# Substitutions in a minibinder against a Bacillaceae CRISPR-associated protein

A phenylalanine sits beside a leucine on a helix of the target, a CRISPR-associated protein from Bacillaceae, forming a nonpolar patch among charged side chains. A 76-residue minibinder lays two helices across this site. All structures and binding outcomes here are computed, not measured.

Target sequence: MAMYRAEVEITGTRPILFNCFSPECIPLERKEKNGVAGNNPEEWKNTYKTTDEGFLYVDGSYIHRCLINAAKFTKRGLQSTLAATLDTLTDKLVFENRKVPNQERITTDASQEVYIDIRSVKMAKTSSRHIRYRLASSIGWKTSFSILWDSSLINKELLESVCHDAGLFVGIGDNRSNGFGRFEVNSFKAIPLRNRRNA

Starting binder sequence: MSDEKLSLKEIWMALRIVSAALERNNFGEPQLQYDFLFIVKVAILNGELEKLKKYSKYLSLEVIKEAIEEARRSLS

That phenylalanine is target F169, flanked by target L168 and F73. Binder helix 2 meets the patch with L37, F38 and K41, while helix 1 contributes L15 and places W12 against target E160, S161 and H164. Each trial modifies the template, meaning the best design so far. Substitutions are always in the binder, and target residues are labelled as such.

## Trial 1: F38L

The bottom line on F38L is much poorer predicted binding. In the template, F38 on helix 2 rests against target F73 and F169; with leucine, the binder has no reliable placement. Leucine is still hydrophobic, so the size or flat aromatic face of phenylalanine probably matters against these rings. F38 stays.

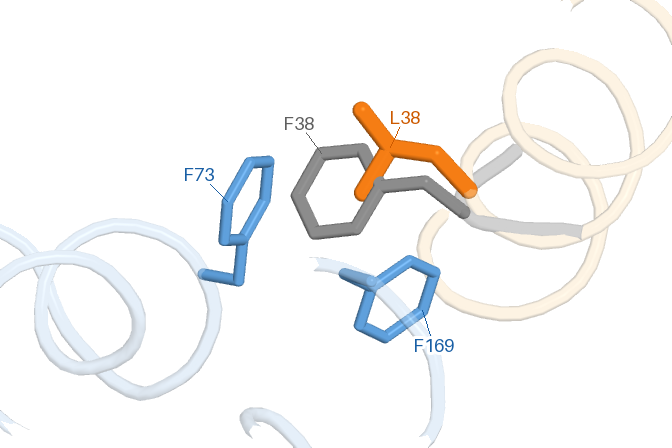
F38L beside target F73 and F169, with the old side chain gray, the new one orange and target residues blue. These views use one predicted model apiece and draw its polar contacts as dashes; some don't hold up in repeat predictions, and the text doesn't count them.

## Trial 2: E23D+F38D

Under E23D+F38D, modelled affinity moves sharply downward. Template E23 on helix 1 forms a salt bridge with target R14, and F38 meets target F73 and F169. The variant yields no dependable complex. Aspartate shortens the reach at 23 and puts a charge against aromatic rings at 38. The latter seems costlier, though the pair does not separate them. Neither is kept.

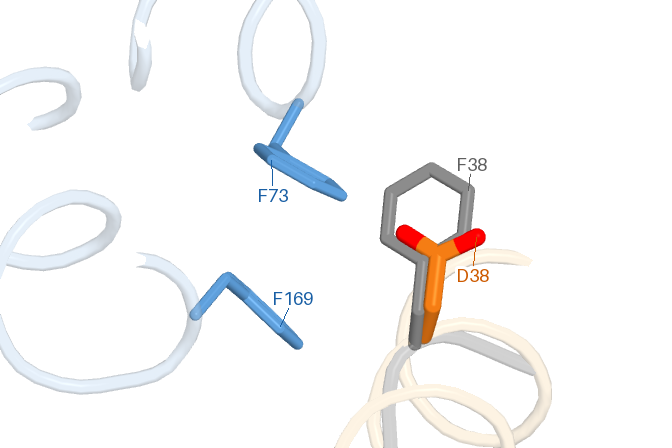
F38D overlaid on the template pose, with target F73 and F169.

## Trial 3: L37R

The L37R variant is predicted to be a far weaker binder than the template. L37 on helix 2 lies against target L168 and F169, whereas the arginine variant cannot be placed with confidence. A long, charged side chain probably pays too much to shed water on this nonpolar surface. L37 stays.

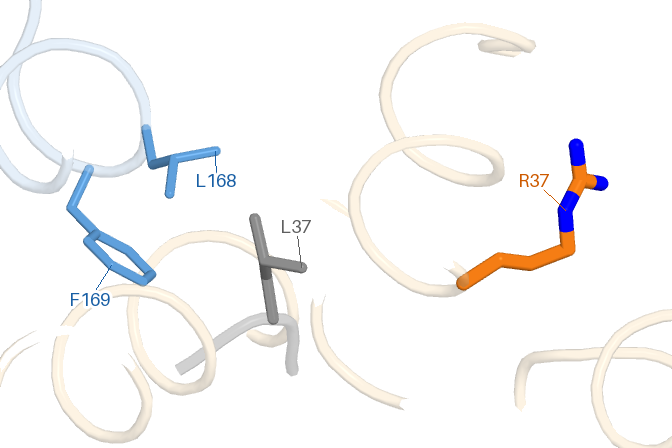
L37R overlaid on the template pose, with target L168 and F169.

## Trial 4: L32E

After L32E, computed binding deteriorates greatly. L32 on helix 2 has no persistent contact with the target, yet the variant loses a well-defined binding mode. The contacts do not explain this result, and the template is unchanged.

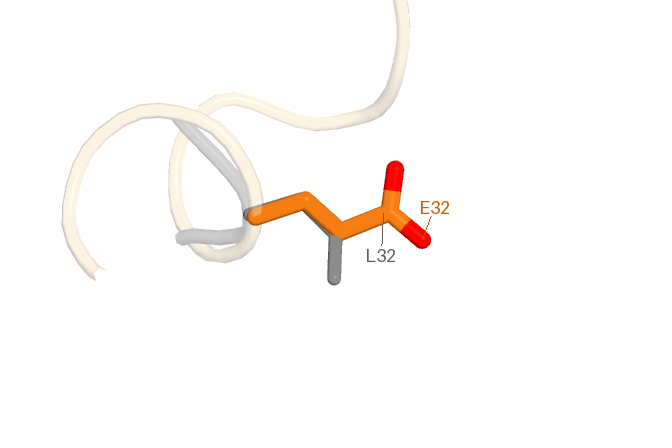
L32E overlaid on the template pose, with no target residue close enough to draw.

## Trial 5: W12Y

Given W12Y, the variant is expected to surpass the template in binding by a wide margin. Tryptophan on helix 1 only leans against target E160, S161 and H164. Tyrosine contacts target S161, H164, D165 and L168, and hydrogen bonds to target D165 and the backbone of target S161.

A ring tipped with a hydroxyl appears to suit this partly polar helix face, supplying both packing and hydrogen bonding. Elsewhere, binder R16 gains packing against target E184, and binder L37 loses its contact with target L168. The W12Y variant becomes the template.

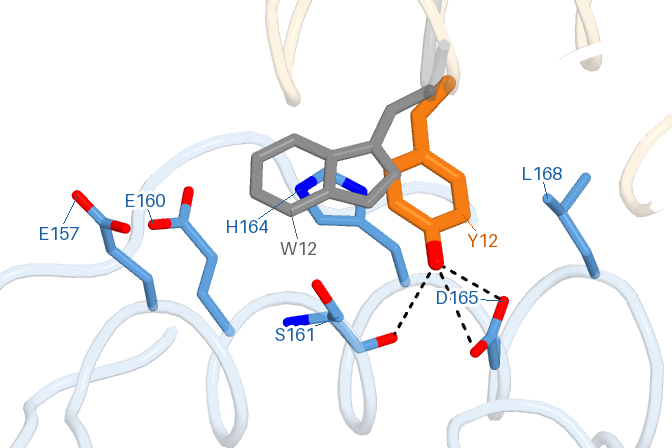
W12Y with target E157, E160, S161, H164, D165 and L168.

## Trial 6: L8H+E23Y

For L8H+E23Y, the prediction comes down to poorer binding. On helix 1, H8 touches target S161 just as L8 does in this template. Y23 lies against target R14 and I139 but gives up the salt bridge from E23 to target R14. Binder S19 gains hydrogen bonding to that arginine, and L37 regains target L168. The lost charge pairing may outweigh these gains, although histidine could also contribute. Both substitutions are dropped.

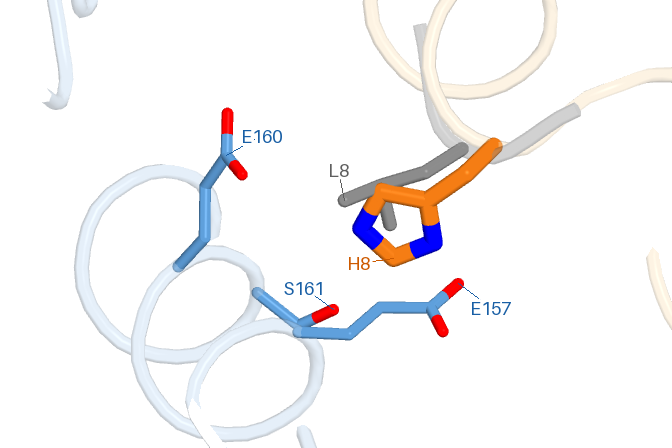
L8H with target E157, E160 and S161.

## Trial 7: Y12R+F38M

The Y12R+F38M variant is modelled as a much weaker binder than the template. It removes both the Y12 ring, which hydrogen bonds to target S161 and D165, and the F38 ring beside target F73 and F169. No trustworthy pose results. Flexible side chains may fill these sites less well than rigid rings, but the blame cannot be divided. The template stands.

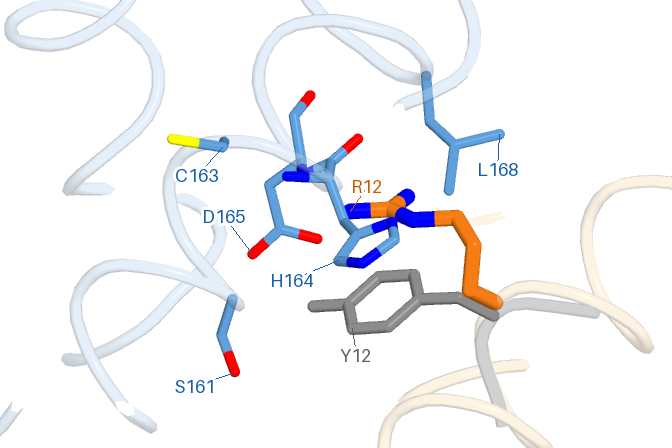
Y12R overlaid on the template pose, with target S161, C163, H164, D165 and L168.

## Trial 8: Y12L+R16Q

Predicted binding after Y12L+R16Q deteriorates severely. In the template, Y12 hydrogen bonds to the target helix, and R16, a turn along binder helix 1, contacts target L168 and E184. The variant's placement is too uncertain to assign contacts. Leucine lacks both the ring and the hydroxyl, a plausible cause, though R16Q is not tested separately. The pair is discarded.

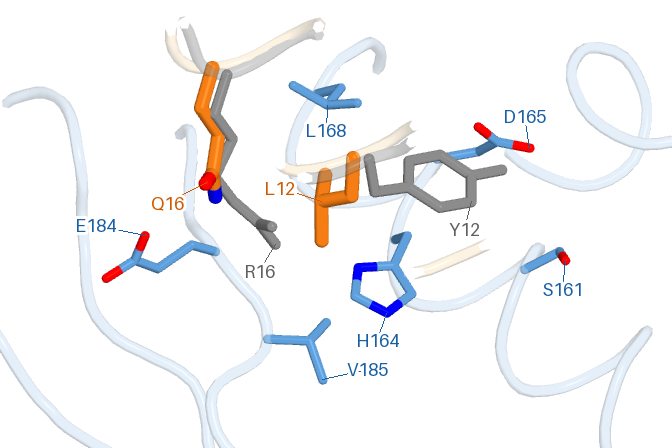
Y12L+R16Q overlaid on the template pose, with target S161, H164, D165, L168, E184 and V185.

## Trial 9: R16Q+Y34V

With R16Q+Y34V, the variant is expected to bind better than the template. Q16 preserves the contacts of arginine with target L168 and E184 and adds a hydrogen bond to the backbone of target F183, in a strand. On helix 2, Y34 had a hydrogen bond to target R14 and lay against target G179 and R182; V34 touches target F169 instead.

Binder S19 now hydrogen bonds to target R14, and L37 recovers target L168. An amide suits an exposed strand backbone, and the smaller valine may let the helices settle differently, but neither earns the credit alone. Both enter the template.

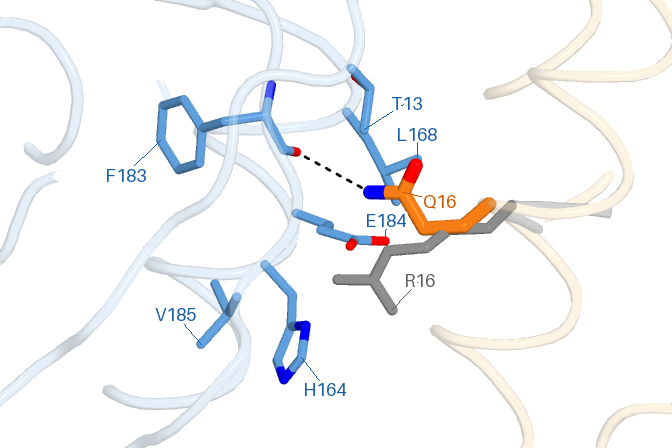
R16Q with target T13, H164, L168, F183, E184 and V185.

## Trial 10: L15V+K41Q

The verdict on L15V+K41Q is far poorer computed binding. Template L15 rests on target L168. K41 forms a salt bridge with target D165, hydrogen bonds to the backbone of target F73 and runs along target F169. The variant has no convincing bound arrangement. Valine shortens the nonpolar reach and glutamine removes the positive charge, so either could be responsible. Neither is retained.

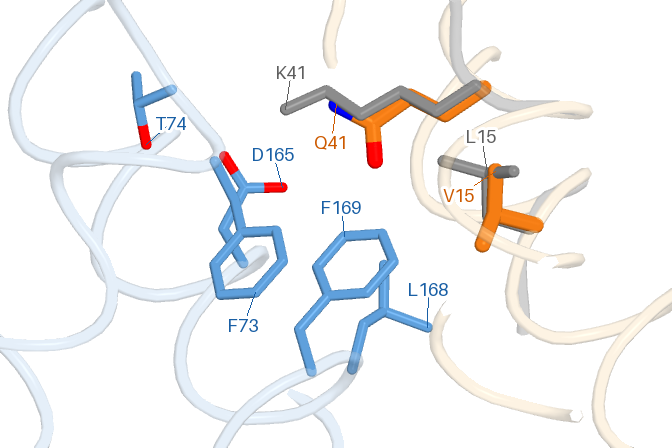
L15V+K41Q overlaid on the template pose, with target F73, T74, D165, L168 and F169.

## Trial 11: P30Y+K41L

Under P30Y+K41L, predicted affinity falls steeply. P30, early in helix 2, touches target loop residue N178, while K41 links target D165 and the target F73 backbone. New contacts cannot be read reliably. Leucine cannot supply the polar interactions of lysine, and tyrosine may crowd the loop. The template keeps P30 and K41.

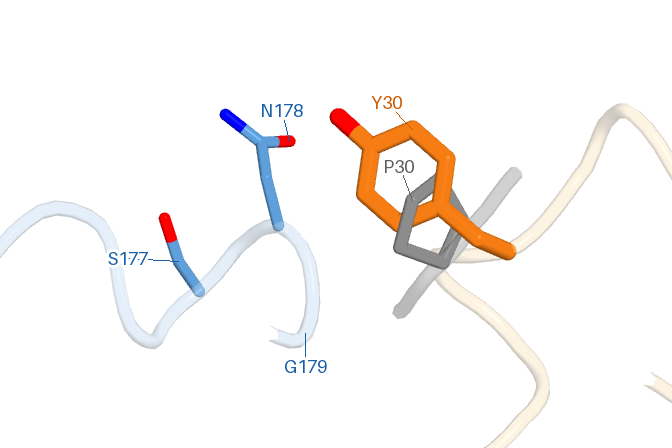
P30Y overlaid on the template pose, with target S177, N178 and G179.

## Trial 12: F27K+L32E

The F27K+L32E variant is predicted to be a stronger binder than the template. Neither loop position 27 nor helix 2 position 32 holds a lasting target contact, before or after, so the contacts offer no explanation. L32E alone was strongly unfavorable in the starting design. The difference could come from K27 or from the substitutions adopted since. Both K27 and E32 are carried forward.

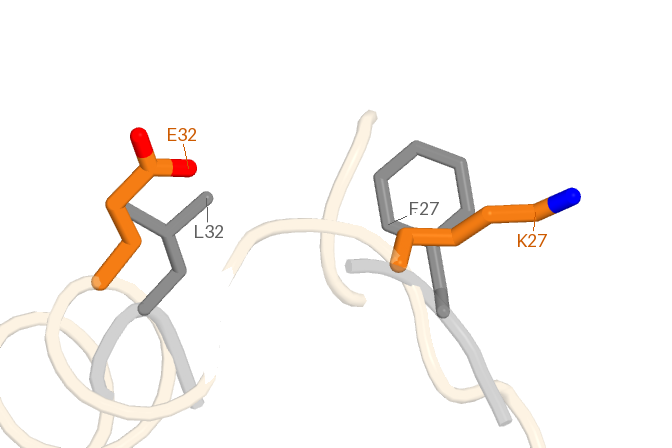
F27K+L32E, with no target residue close enough to draw.

## Trial 13: L37Y+K41Q

After L37Y+K41Q, modelled binding worsens greatly. Template L37 covers target L168 and F169, and K41 pairs with target D165; the variant finds no clear seat on the target. Tyrosine may be too bulky for the leucine site, and glutamine again removes the charge at 41. Their effects are not separated, and both are dropped.

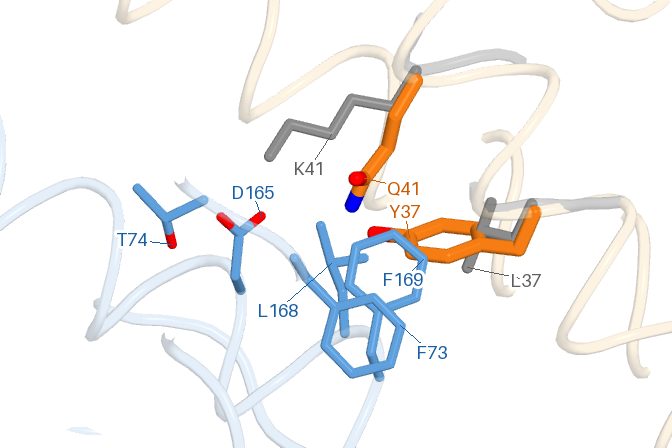
L37Y+K41Q overlaid on the template pose, with target F73, T74, D165, L168 and F169.

## Trial 14: L37T

Given L37T, the variant is expected to fall far short of the template in binding. The packing of L37 against target L168 and F169 gives way to an uncertain pose. Threonine is shorter, more polar and less favorable in a helix. Together with L37R, this suggests a need for a nonpolar side chain about the size of leucine. L37 stays.

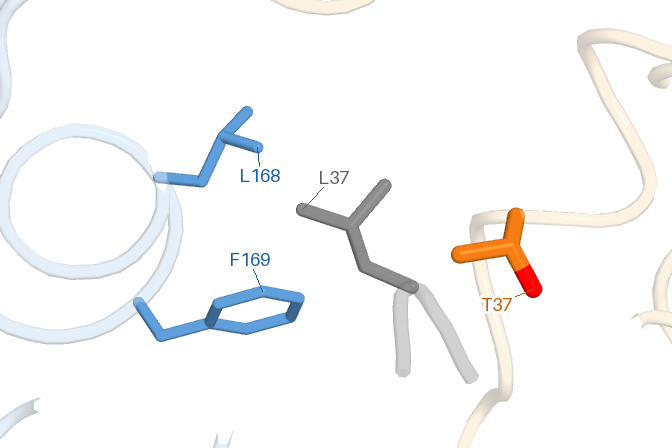
L37T overlaid on the template pose, with target L168 and F169.

## Trial 15: L15P

The bottom line on L15P is much weaker predicted binding. L15 contacts target L168 from within helix 1, and the proline variant gives no credible complex. Proline lacks the backbone amide hydrogen that a helix uses, so it probably distorts this segment as well as removing the leucine contact. L15 stays.

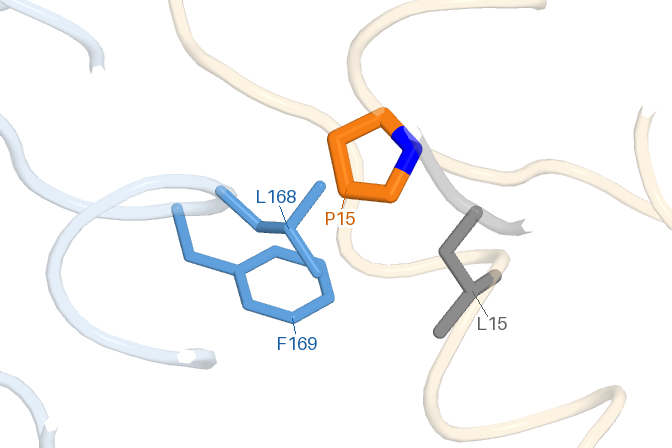
L15P overlaid on the template pose, with target L168 and F169.

## Trial 16: Q16L+K41R

Under Q16L+K41R, computed affinity drops a long way. R41 reproduces the interactions of lysine with target F73, D165 and F169. L16 still touches target E184 but loses target L168 and the hydrogen bond to the target F183 backbone.

Elsewhere, binder V34 gains packing against target F169, while S19 loses its bond to target R14 and L37 loses target L168. These changes point toward position 16, although the larger arginine could also shift the binder. The template is unchanged.

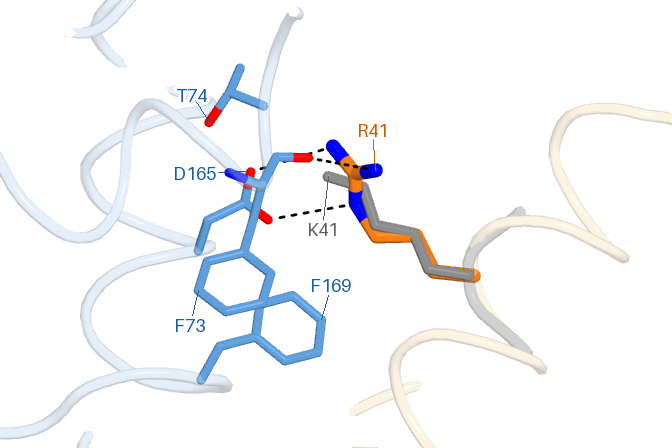
K41R with target F73, T74, D165 and F169.

## Trial 17: L8F+S19V

The L8F+S19V variant is modelled as a far weaker binder than the template. L8 here touches target E160, and F8 extends that contact to target S161 and H164. Further along helix 1, V19 only grazes target R14 and L168, losing the hydrogen bond from serine to the arginine. That loss may be the cause, or the larger ring may fit poorly despite its broader contact. Neither is kept.

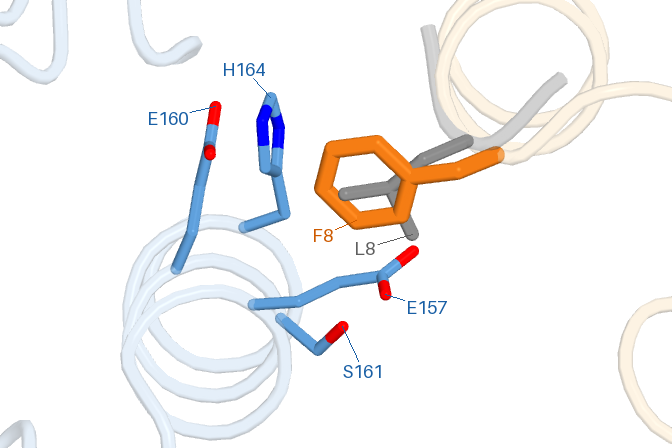
L8F with target E157, E160, S161 and H164.

## Trial 18: Y12N+V34I

Predicted binding after Y12N+V34I deteriorates sharply. N12 retains only target H164, losing the packing of tyrosine against target S161, D165 and L168 and its hydrogen bond to target D165. I34 rests against target R182, whereas V34 in this template only brushes target F169 and R182. Asparagine is probably too short to replace the ring, though its effect is not isolated. The template stands.

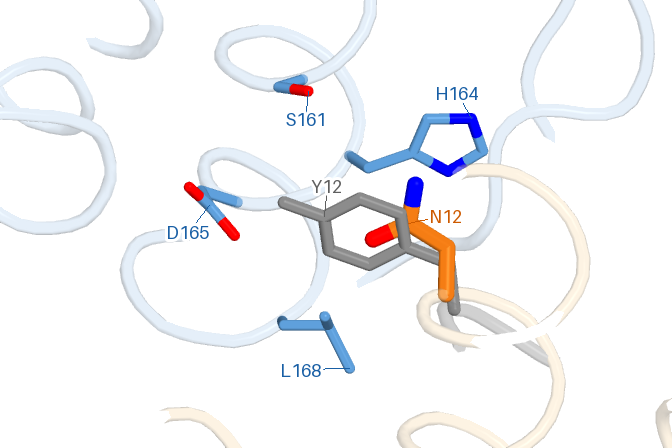
Y12N with target S161, H164, D165 and L168.

## The design with W12Y+R16Q+F27K+L32E+Y34V

The best design overall is the template from trial 12, which also carries the substitutions from trials 5 and 9. It is predicted to bind far better than the starting design, with a confidently modelled interface.

Final binder sequence: MSDEKLSLKEIYMALQIVSAALERNNKGEPQEQVDFLFIVKVAILNGELEKLKKYSKYLSLEVIKEAIEEARRSLS

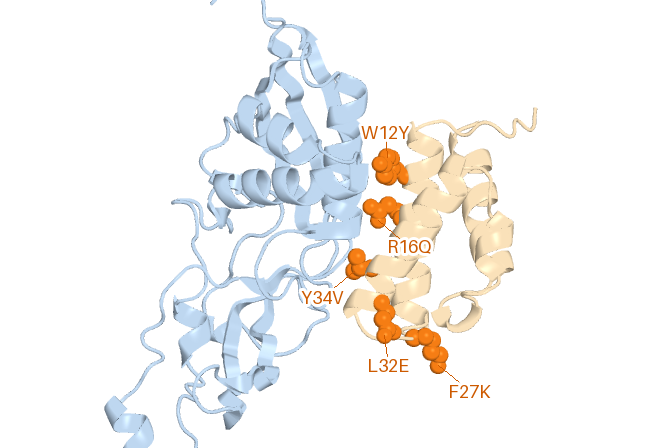
The whole final complex, with the target pale blue, the binder pale orange and side chains that differ from the start shown as orange spheres.

## What this target wants from a binder

The predictions favor a nonpolar center, with leucines at binder positions 15 and 37 against target L168, and L37 and an aromatic F38 covering target F169. F38 also meets target F73. Beside them, K41 pairs with target D165. Every variant replacing that lysine fares much worse, although each carries a second substitution.

Around this center, the predictions favor well-placed polar groups. Tyrosine at 12 has the clearest support, combining ring packing with a hydrogen bond to target D165. Q16 reaches the target F183 backbone, while S19 and E23 engage target R14. Support for these three comes only from paired substitutions, as it does for V34, K27 and E32.

The predictions argue against charged or small polar residues at 37, loss of the ring at 12 or 38, and proline at 15. They also caution against giving up the polar interactions at 16, 19, 23 and 41, even where a variant gains packing in return.